# Shaping a helical minibinder against a DeoR/GlpR regulator

The starting design was a three-helix minibinder of 75 residues, lying against a DeoR/GlpR family DNA-binding transcription regulator from Aeromonas, possibly just one domain of that protein. All structures and binding outcomes here were computed, and none was measured.

Target sequence: MALINPGDIIMLDASSTCWYLAEALPDISMTVITNSFRNVLSLAVKKNIKTIAIGGEYSEKYAAFVGTIASGNISQYRVDTLFFSCAAYSKGSGVWENNEINASTKKVMLASARQKVLLADTRKENRSGIVRICQFNDVDVILTEKDENNIRQLSRYKK

Starting binder: MDPLFKVIFLRELVDTLQWLERRARRRGGATEEEREDMAYIRAVIEIIMEAKESDDFDDYRPYLRRFSRIMRRNQ

Predicted starting complex, target first:
Amino acid sequence: MALINPGDIIMLDASSTCWYLAEALPDISMTVITNSFRNVLSLAVKKNIKTIAIGGEYSEKYAAFVGTIASGNISQYRVDTLFFSCAAYSKGSGVWENNEINASTKKVMLASARQKVLLADTRKENRSGIVRICQFNDVDVILTEKDENNIRQLSRYKK
Amino acid sequence: MDPLFKVIFLRELVDTLQWLERRARRRGGATEEEREDMAYIRAVIEIIMEAKESDDFDDYRPYLRRFSRIMRRNQ
């Protein structure tokens, strides 16, 4: 089945791709945890989704709640799947962010999730940042814009 | 449309279509409503495949809403 299934508990970071995901999520039974005010607004109108907002210090830069209180709240949850972004990634050096505050929050999200789905375009490939948030092998699924071709082929061959 | 979101949505459309097709085979056929849902998903896959990064996300919301209804009916 898909990355998102009825009854799942998922966590969304504050990335723009995760906001589109929050807008598009089918209104089926699930729980969504997020530190993004914008994601909460998108999700709150969906009757069958239980929305859990992570509070803390709001960062305009990241459009998200961050800091020790936010991280403490995140750490209380175990989720089935995390959808997250990064500043850079490389098979040899890992997955990276560009500052300690955002990286600290993302590390706690990664620790809370059983399955880790990285959403990253190929412009971020083979680059590093300031803080490694995880090893590349810690990521269970990576989705890039290149995966469109694989999905197109699968739809034709699996009929 | 955001290119990464496009990939996610296409994956969900294809996975749902394949699940519905497998269920129909197990049951020896599909109802008329199930056939209509599968045909709709096939059409949406083709539409989303042609979506450009510059396209307005709001133009795709009707497809998202109907897909959501299909998912609710079939969960």

The binder's first helix ran across a largely nonpolar surface that included target Leu3, Tyr20, Leu21, Leu119 and Ile151. Its third helix followed the target from Tyr20 to Ile28, while the second contributed only Met49, beside target Ile151 and Arg152.

Each mutant was built on, and compared with, the best design so far, called the reference. Swaps are always in the binder, and target residues are identified as such.

## 1. Positions 11 and 68

Leucine in place of Arg11, with methionine in place of Ser68, gave a large predicted loss. Arg11 had rested on target Leu3, and Ser68 had touched target Pro26 and hydrogen-bonded to the Asp27 backbone. Methionine has no hydroxyl to make that bond, but the mutant could not be placed reliably, so neither swap could be singled out.

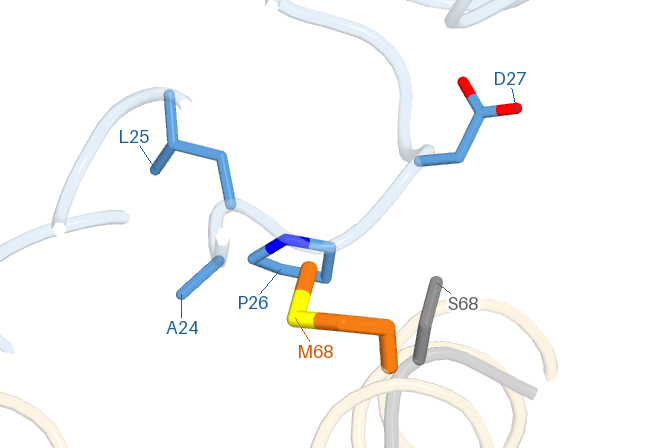
Methionine in place of Ser68 near target Pro26 and Asp27, with the old side chain gray, the new one orange and target residues blue. Here and below, any dashes link polar atoms that lie close in one sampled model; some don't hold up in repeat predictions, and the text doesn't count them.

## 2. Positions 6 and 61

A mutant with arginine in place of Lys6 and glutamine in place of Arg61 ranked worse. Arg6 kept the salt bridge to target Glu148 but lay near the like charge of target Arg152. On the third helix, the salt bridge to target Glu23 became a neutral hydrogen bond. Either change could have made the electrostatics less favorable.

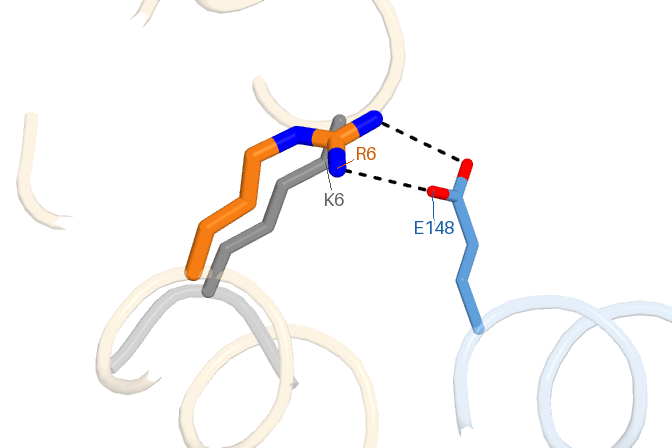
Arginine in place of Lys6, beside target Glu148.

## 3. Positions 4 and 6

Asparagine in place of Leu4 and glutamate in place of Lys6 were together predicted to diminish binding greatly. No dependable pose emerged. Leu4 had nestled among target Thr17, Leu119, Ala120 and Thr144, where an amide would probably be costly to bury, and Glu6 would have faced target Glu148 with the same charge.

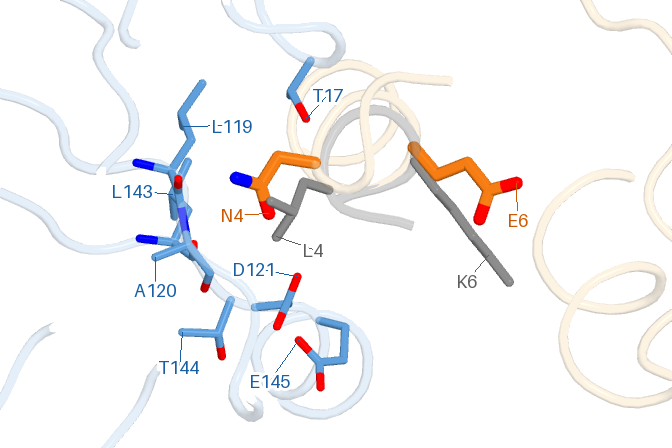
Asparagine in place of Leu4 and glutamate in place of Lys6, with target Thr17, Leu119, Ala120 and Thr144.

## 4. Positions 6 and 14

With glycine in place of Lys6 and leucine in place of Val14, the design ranked far worse. Leu14 reached target Ile151 and Leu154, whereas valine had touched Ser155. Gly6 gave up the salt bridge, and glycine also tends to loosen a helix. Binder Glu12 lost its hydrogen bond to the target Leu3 backbone as well, suggesting that the first helix sat differently.

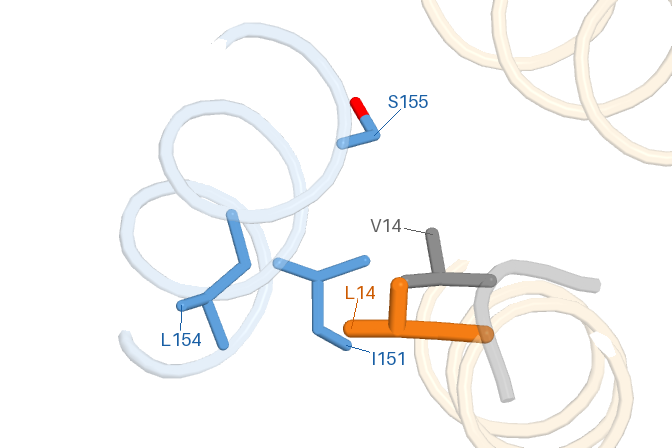
Leucine in place of Val14, near target Ile151, Leu154 and Ser155.

## 5. Positions 6 and 8

Arginine in place of both Lys6 and Ile8 brought a large predicted loss, and the complex could not be modelled with confidence. Ile8 had lain against target Leu119. A long, charged side chain seemed poorly suited to that greasy spot, although the swap at position 6 may have contributed.

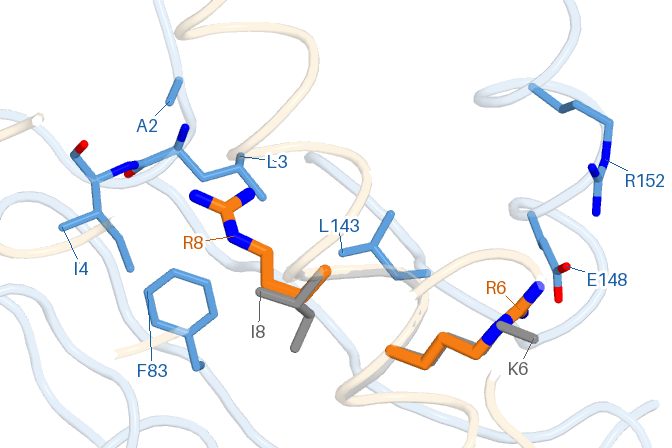
Arginine in place of Ile8 and Lys6, with target Leu3, Ile4, Phe83, Leu143 and Glu148.

## 6. Positions 2 and 8

The mutant carrying serine in place of Asp2 and threonine in place of Ile8 ranked far worse, with no settled binding mode. Asp2 had hydrogen-bonded to target Thr17 and touched Tyr20. Threonine is branched like isoleucine but smaller and polar, so it may have covered target Leu119 less well.

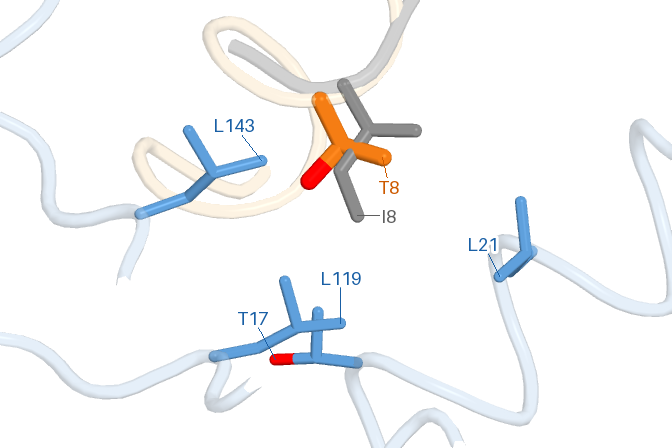
Threonine in place of Ile8, near target Leu21, Leu119 and Leu143.

## 7. Positions 5 and 57

Leucine in place of Phe5, combined with alanine in place of Phe57, was predicted to diminish binding. Phe5 had spanned target Tyr20, Leu21 and Ala24, but leucine kept only Tyr20. Ala57 also held on to target Tyr20 while losing Glu23. Removing both rings apparently left this target helix more thinly covered, even though binder Phe9 now reached it at Ala24.

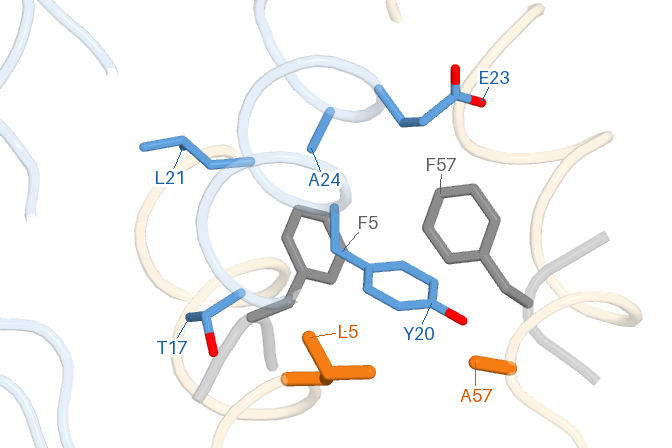
Leucine in place of Phe5 and alanine in place of Phe57, along target Tyr20, Leu21, Glu23 and Ala24.

## 8. Positions 2 and 12

A large predicted loss came with isoleucine in place of Asp2 and aspartate in place of Glu12. Isoleucine could not reproduce the hydrogen bond to target Thr17, and the shorter Asp12 may have fallen short of the target Leu3 backbone. The pose was too uncertain to check either idea.

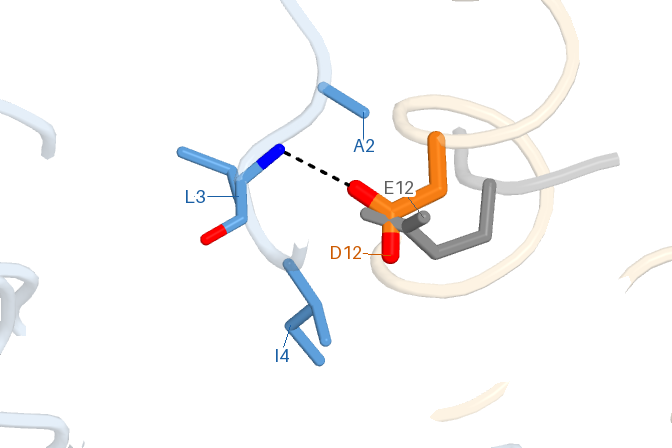
Aspartate in place of Glu12, near target Ala2, Leu3 and Ile4.

## 9. Positions 61 and 68

Proline in place of Arg61, alongside asparagine in place of Ser68, ranked far worse. Asn68 still bonded to the target Asp27 backbone, though it no longer touched Pro26. Pro61 lost the salt bridge to target Glu23 and, lacking a backbone NH, may have distorted the third helix. Binder Phe5 also came away from target Leu21 and Ala24.

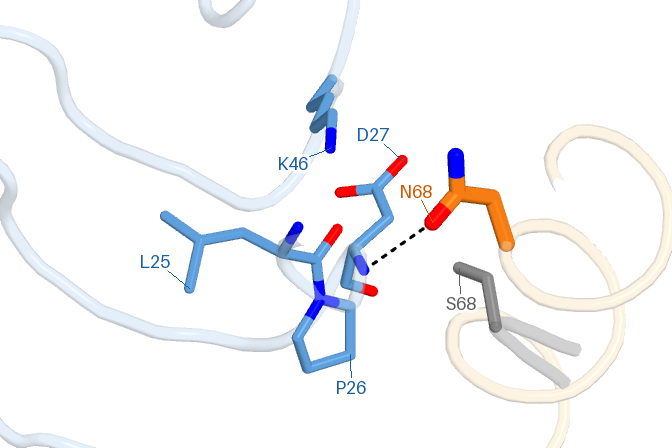
Asparagine in place of Ser68, beside target Pro26, Asp27 and Lys46.

## 10. Positions 5 and 42

Isoleucine in place of Phe5 and glutamate in place of Arg42 produced a predicted gain, and this mutant became the reference. Ile5 retained target Tyr20 and Leu21, the second of which leucine had lost. Binder Ile8 now reached target Leu21 too, and Val7 met target Asp147, perhaps because the first helix seated more closely. Position 42 made no lasting contact before or after, but an indirect effect of its charge reversal could not be excluded.

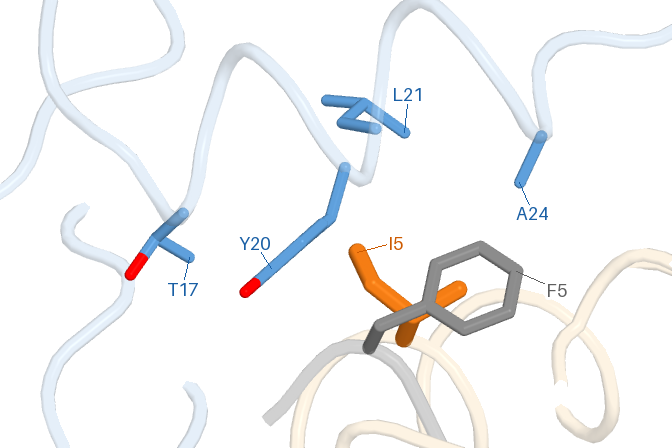
Isoleucine in place of Phe5, with target Thr17, Tyr20, Leu21 and Ala24.

## 11. Position 9

Tyrosine in place of Phe9, on its own, was predicted to diminish binding sharply. Phe9 had made no persistent contact in the reference, while tyrosine touched target Ala24 and hydrogen-bonded to its backbone. Binder Leu64, however, lost target Ala24, Leu25 and Pro26. The new bond seemed to come at the expense of the third helix's packing.

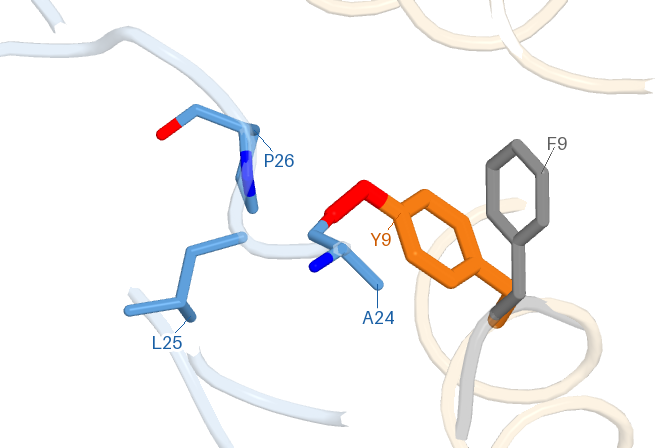
Tyrosine in place of Phe9, near target Ala24, Leu25 and Pro26.

## 12. Positions 18 and 49

The design ranked worse with asparagine in place of Gln18 and glutamate in place of Met49. Asn18 picked up target Lys158, where glutamine had no stable contact in the reference. Glu49 formed a salt bridge with target Arg152, but gave up methionine's packing on Ile151 and its backbone hydrogen bond to Arg152. An exposed ion pair may have been poor compensation.

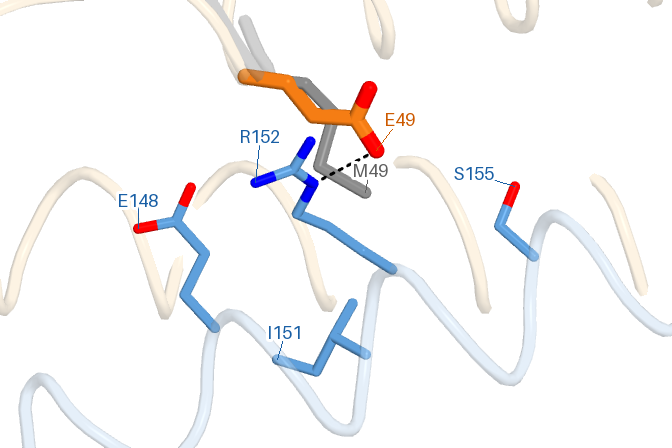
Glutamate in place of Met49, near target Ile151 and Arg152.

## 13. Positions 9 and 57

Tyrosine in place of Phe9, paired with valine in place of Phe57, was predicted to boost binding, and both swaps entered the reference. Tyr9 now lay against target Tyr20 and Ala24. Val57 touched target Tyr20, whereas Phe57 had occupied Ala24.

The same tyrosine alone had caused a large predicted loss, so the valine changed how it fared. Plausibly the two rings had competed for space near target Ala24, and shrinking one made room for the other. Valine was not tried alone.

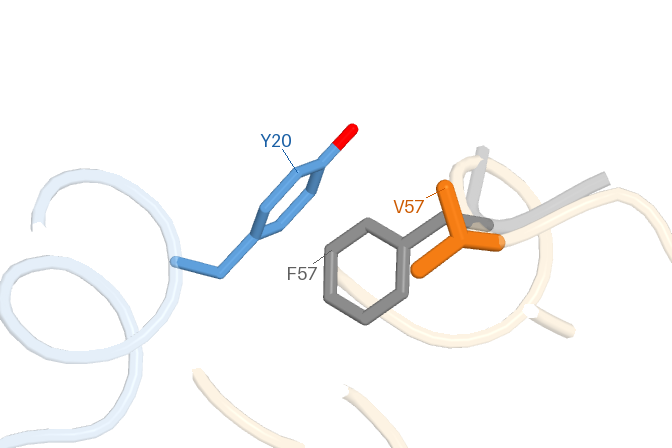
Valine in place of Phe57, beside target Tyr20.

## 14. Positions 8 and 64

Alanine in place of Ile8 and methionine in place of Leu64 led to a large predicted loss and no trustworthy pose. Ile8 had been covering target Leu21, and Leu64 target Ala24. Arginine, threonine and alanine at position 8 had each now accompanied an unresolved complex. That suggested a need for nonpolar bulk there, although each came with a second swap.

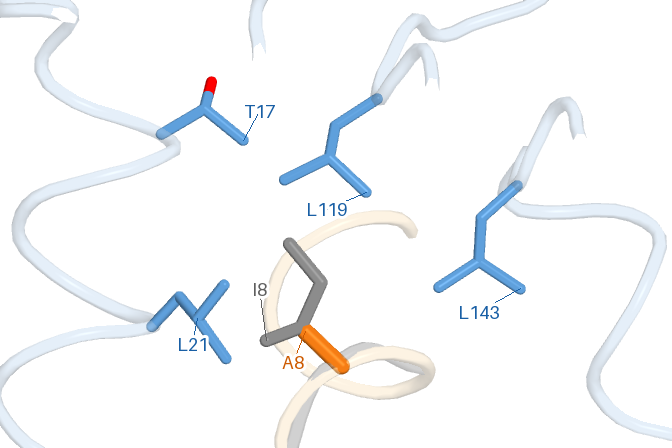
Alanine in place of Ile8, near target Leu21, Leu119 and Leu143.

## 15. Positions 49 and 68

Carrying lysine in place of Met49 and methionine in place of Ser68, the mutant ranked far worse. Lys49 kept its contacts with target Arg152 and added a hydrogen bond to Ser155. Met68 exchanged serine's bonds to the backbone of target Leu25 and Asp27 for packing on Ile4, Pro6, Pro26 and Ile28. The binder shifted, possibly to accommodate the longer side chain, and the added packing brought no net benefit.

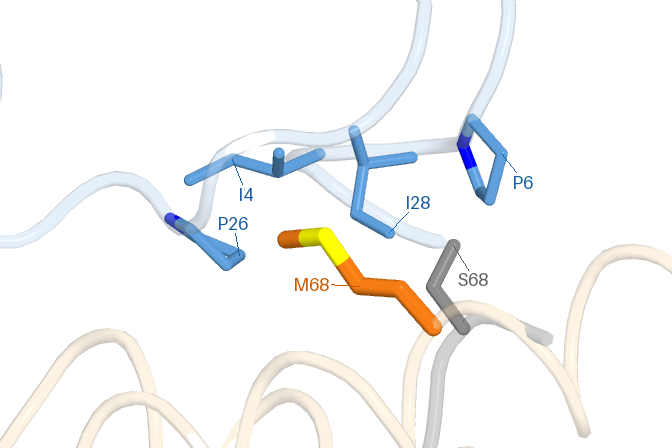
Methionine in place of Ser68, among target Ile4, Pro6, Pro26 and Ile28.

## 16. Positions 45 and 72

Threonine in place of Ile45, with glutamine in place of Arg72, was predicted to diminish binding greatly. Ile45 had only grazed target Ser155, but Arg72 had made a salt bridge to target Asp27, touched Lys47 and bonded to the Val45 backbone. The binder adopted a different pose in which neither new residue held the target. The arginine network was the likelier cause, though the swaps were not separated.

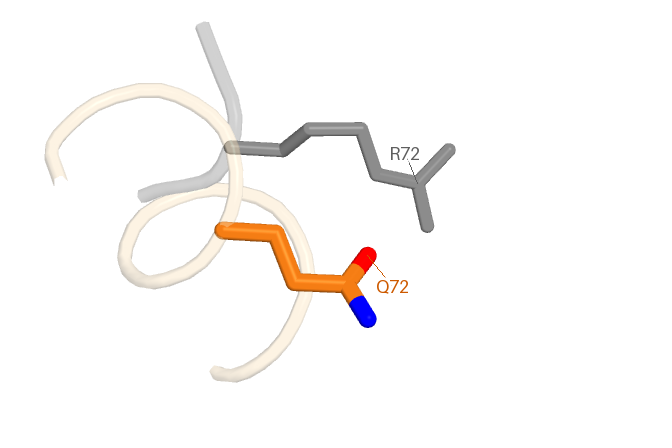
Glutamine in place of Arg72, with no target residue near enough to be drawn.

## 17. Position 12

Valine in place of Glu12 ranked better and was carried forward as the reference. The glutamate, which had bonded to the target's backbone in earlier designs, was by now simply lying against target Leu21. Valine only brushed target Leu21, Ala24 and Pro26, so the benefit probably came from removing a charge from nonpolar surroundings. Nearby, binder Ile8 regained target Leu119, and binder Asp15 bonded to the target Leu3 backbone.

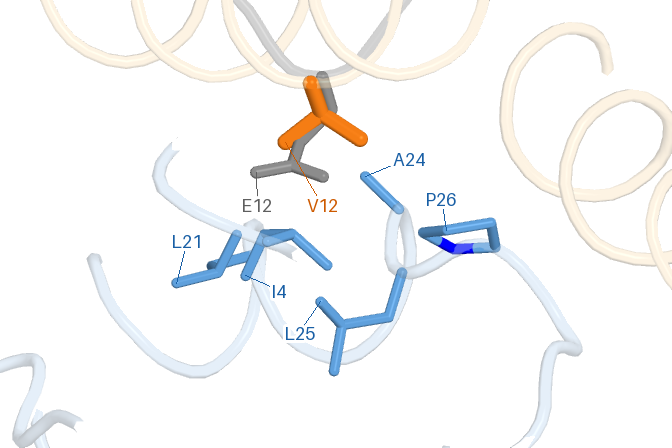
Valine in place of Glu12, near target Leu21, Ala24 and Pro26.

## 18. Positions 11 and 15

Valine in place of Arg11 and asparagine in place of Asp15 left predicted binding essentially unchanged, and the reference stayed. Val11 kept target Ile151 and gained Leu143, but lost Leu3 and the hydrogen bond to the Met1 backbone. Asn15 retained aspartate's contacts and added a bond to the target Ile4 backbone. These exchanges may simply have balanced out.

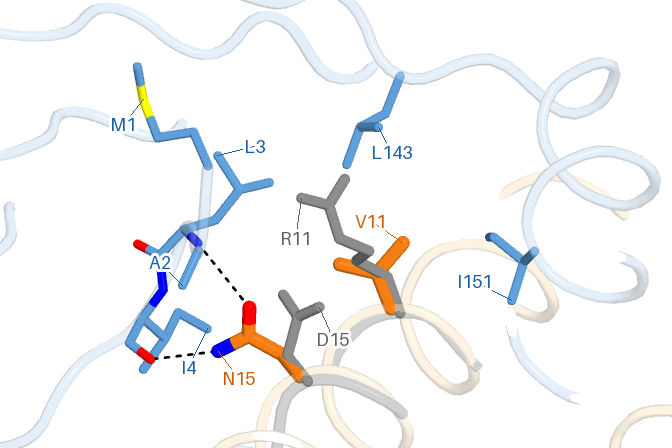
Valine in place of Arg11 and asparagine in place of Asp15, with target Met1, Leu3, Ile4, Leu143 and Ile151.

## What this target wants from a binder

The best design was mutant 17, which carried Ile5, Tyr9, Val12, Glu42 and Val57. It ranked far better than the starting design, and its interface was predicted with confidence.

Final binder: MDPLIKVIYLRVLVDTLQWLERRARRRGGATEEEREDMAYIEAVIEIIMEAKESDDVDDYRPYLRRFSRIMRRNQ

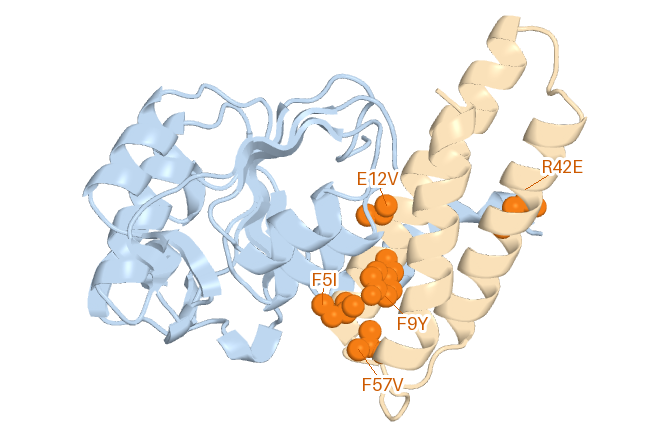
The final complex, with the target pale blue, the binder pale orange and the side chains that differ from the start shown as orange spheres.

The predictions favored a nonpolar face on the binder's first helix. Leu4 sat against target Ala120 and Thr144, Ile5 against Thr17 and Tyr20, and Ile8 against Leu21 and Leu119. Position 12 did better with valine than with glutamate, the one gain traced to a single swap. Tyrosine at position 9 suited target Tyr20 and Ala24 when position 57 held valine, but not when it held phenylalanine.

Around that face, the favored designs kept complementary charges: binder Lys6 with target Glu148, Arg61 with target Glu23, and Arg72 with target Asp27. They also retained a small hydrogen-bonding serine at position 68 against the target's backbone, and methionine at position 49 beside target Arg152. Positions 11 and 15 tolerated valine and asparagine as a pair.

Most swaps came in pairs, so the cautions are tentative. The predictions argued against polar or undersized residues at positions 4 and 8, bulk at position 68, glycine or proline within the contacting helices, and giving up those three salt bridges. They also disfavored adding a contact that displaced a neighbor's packing.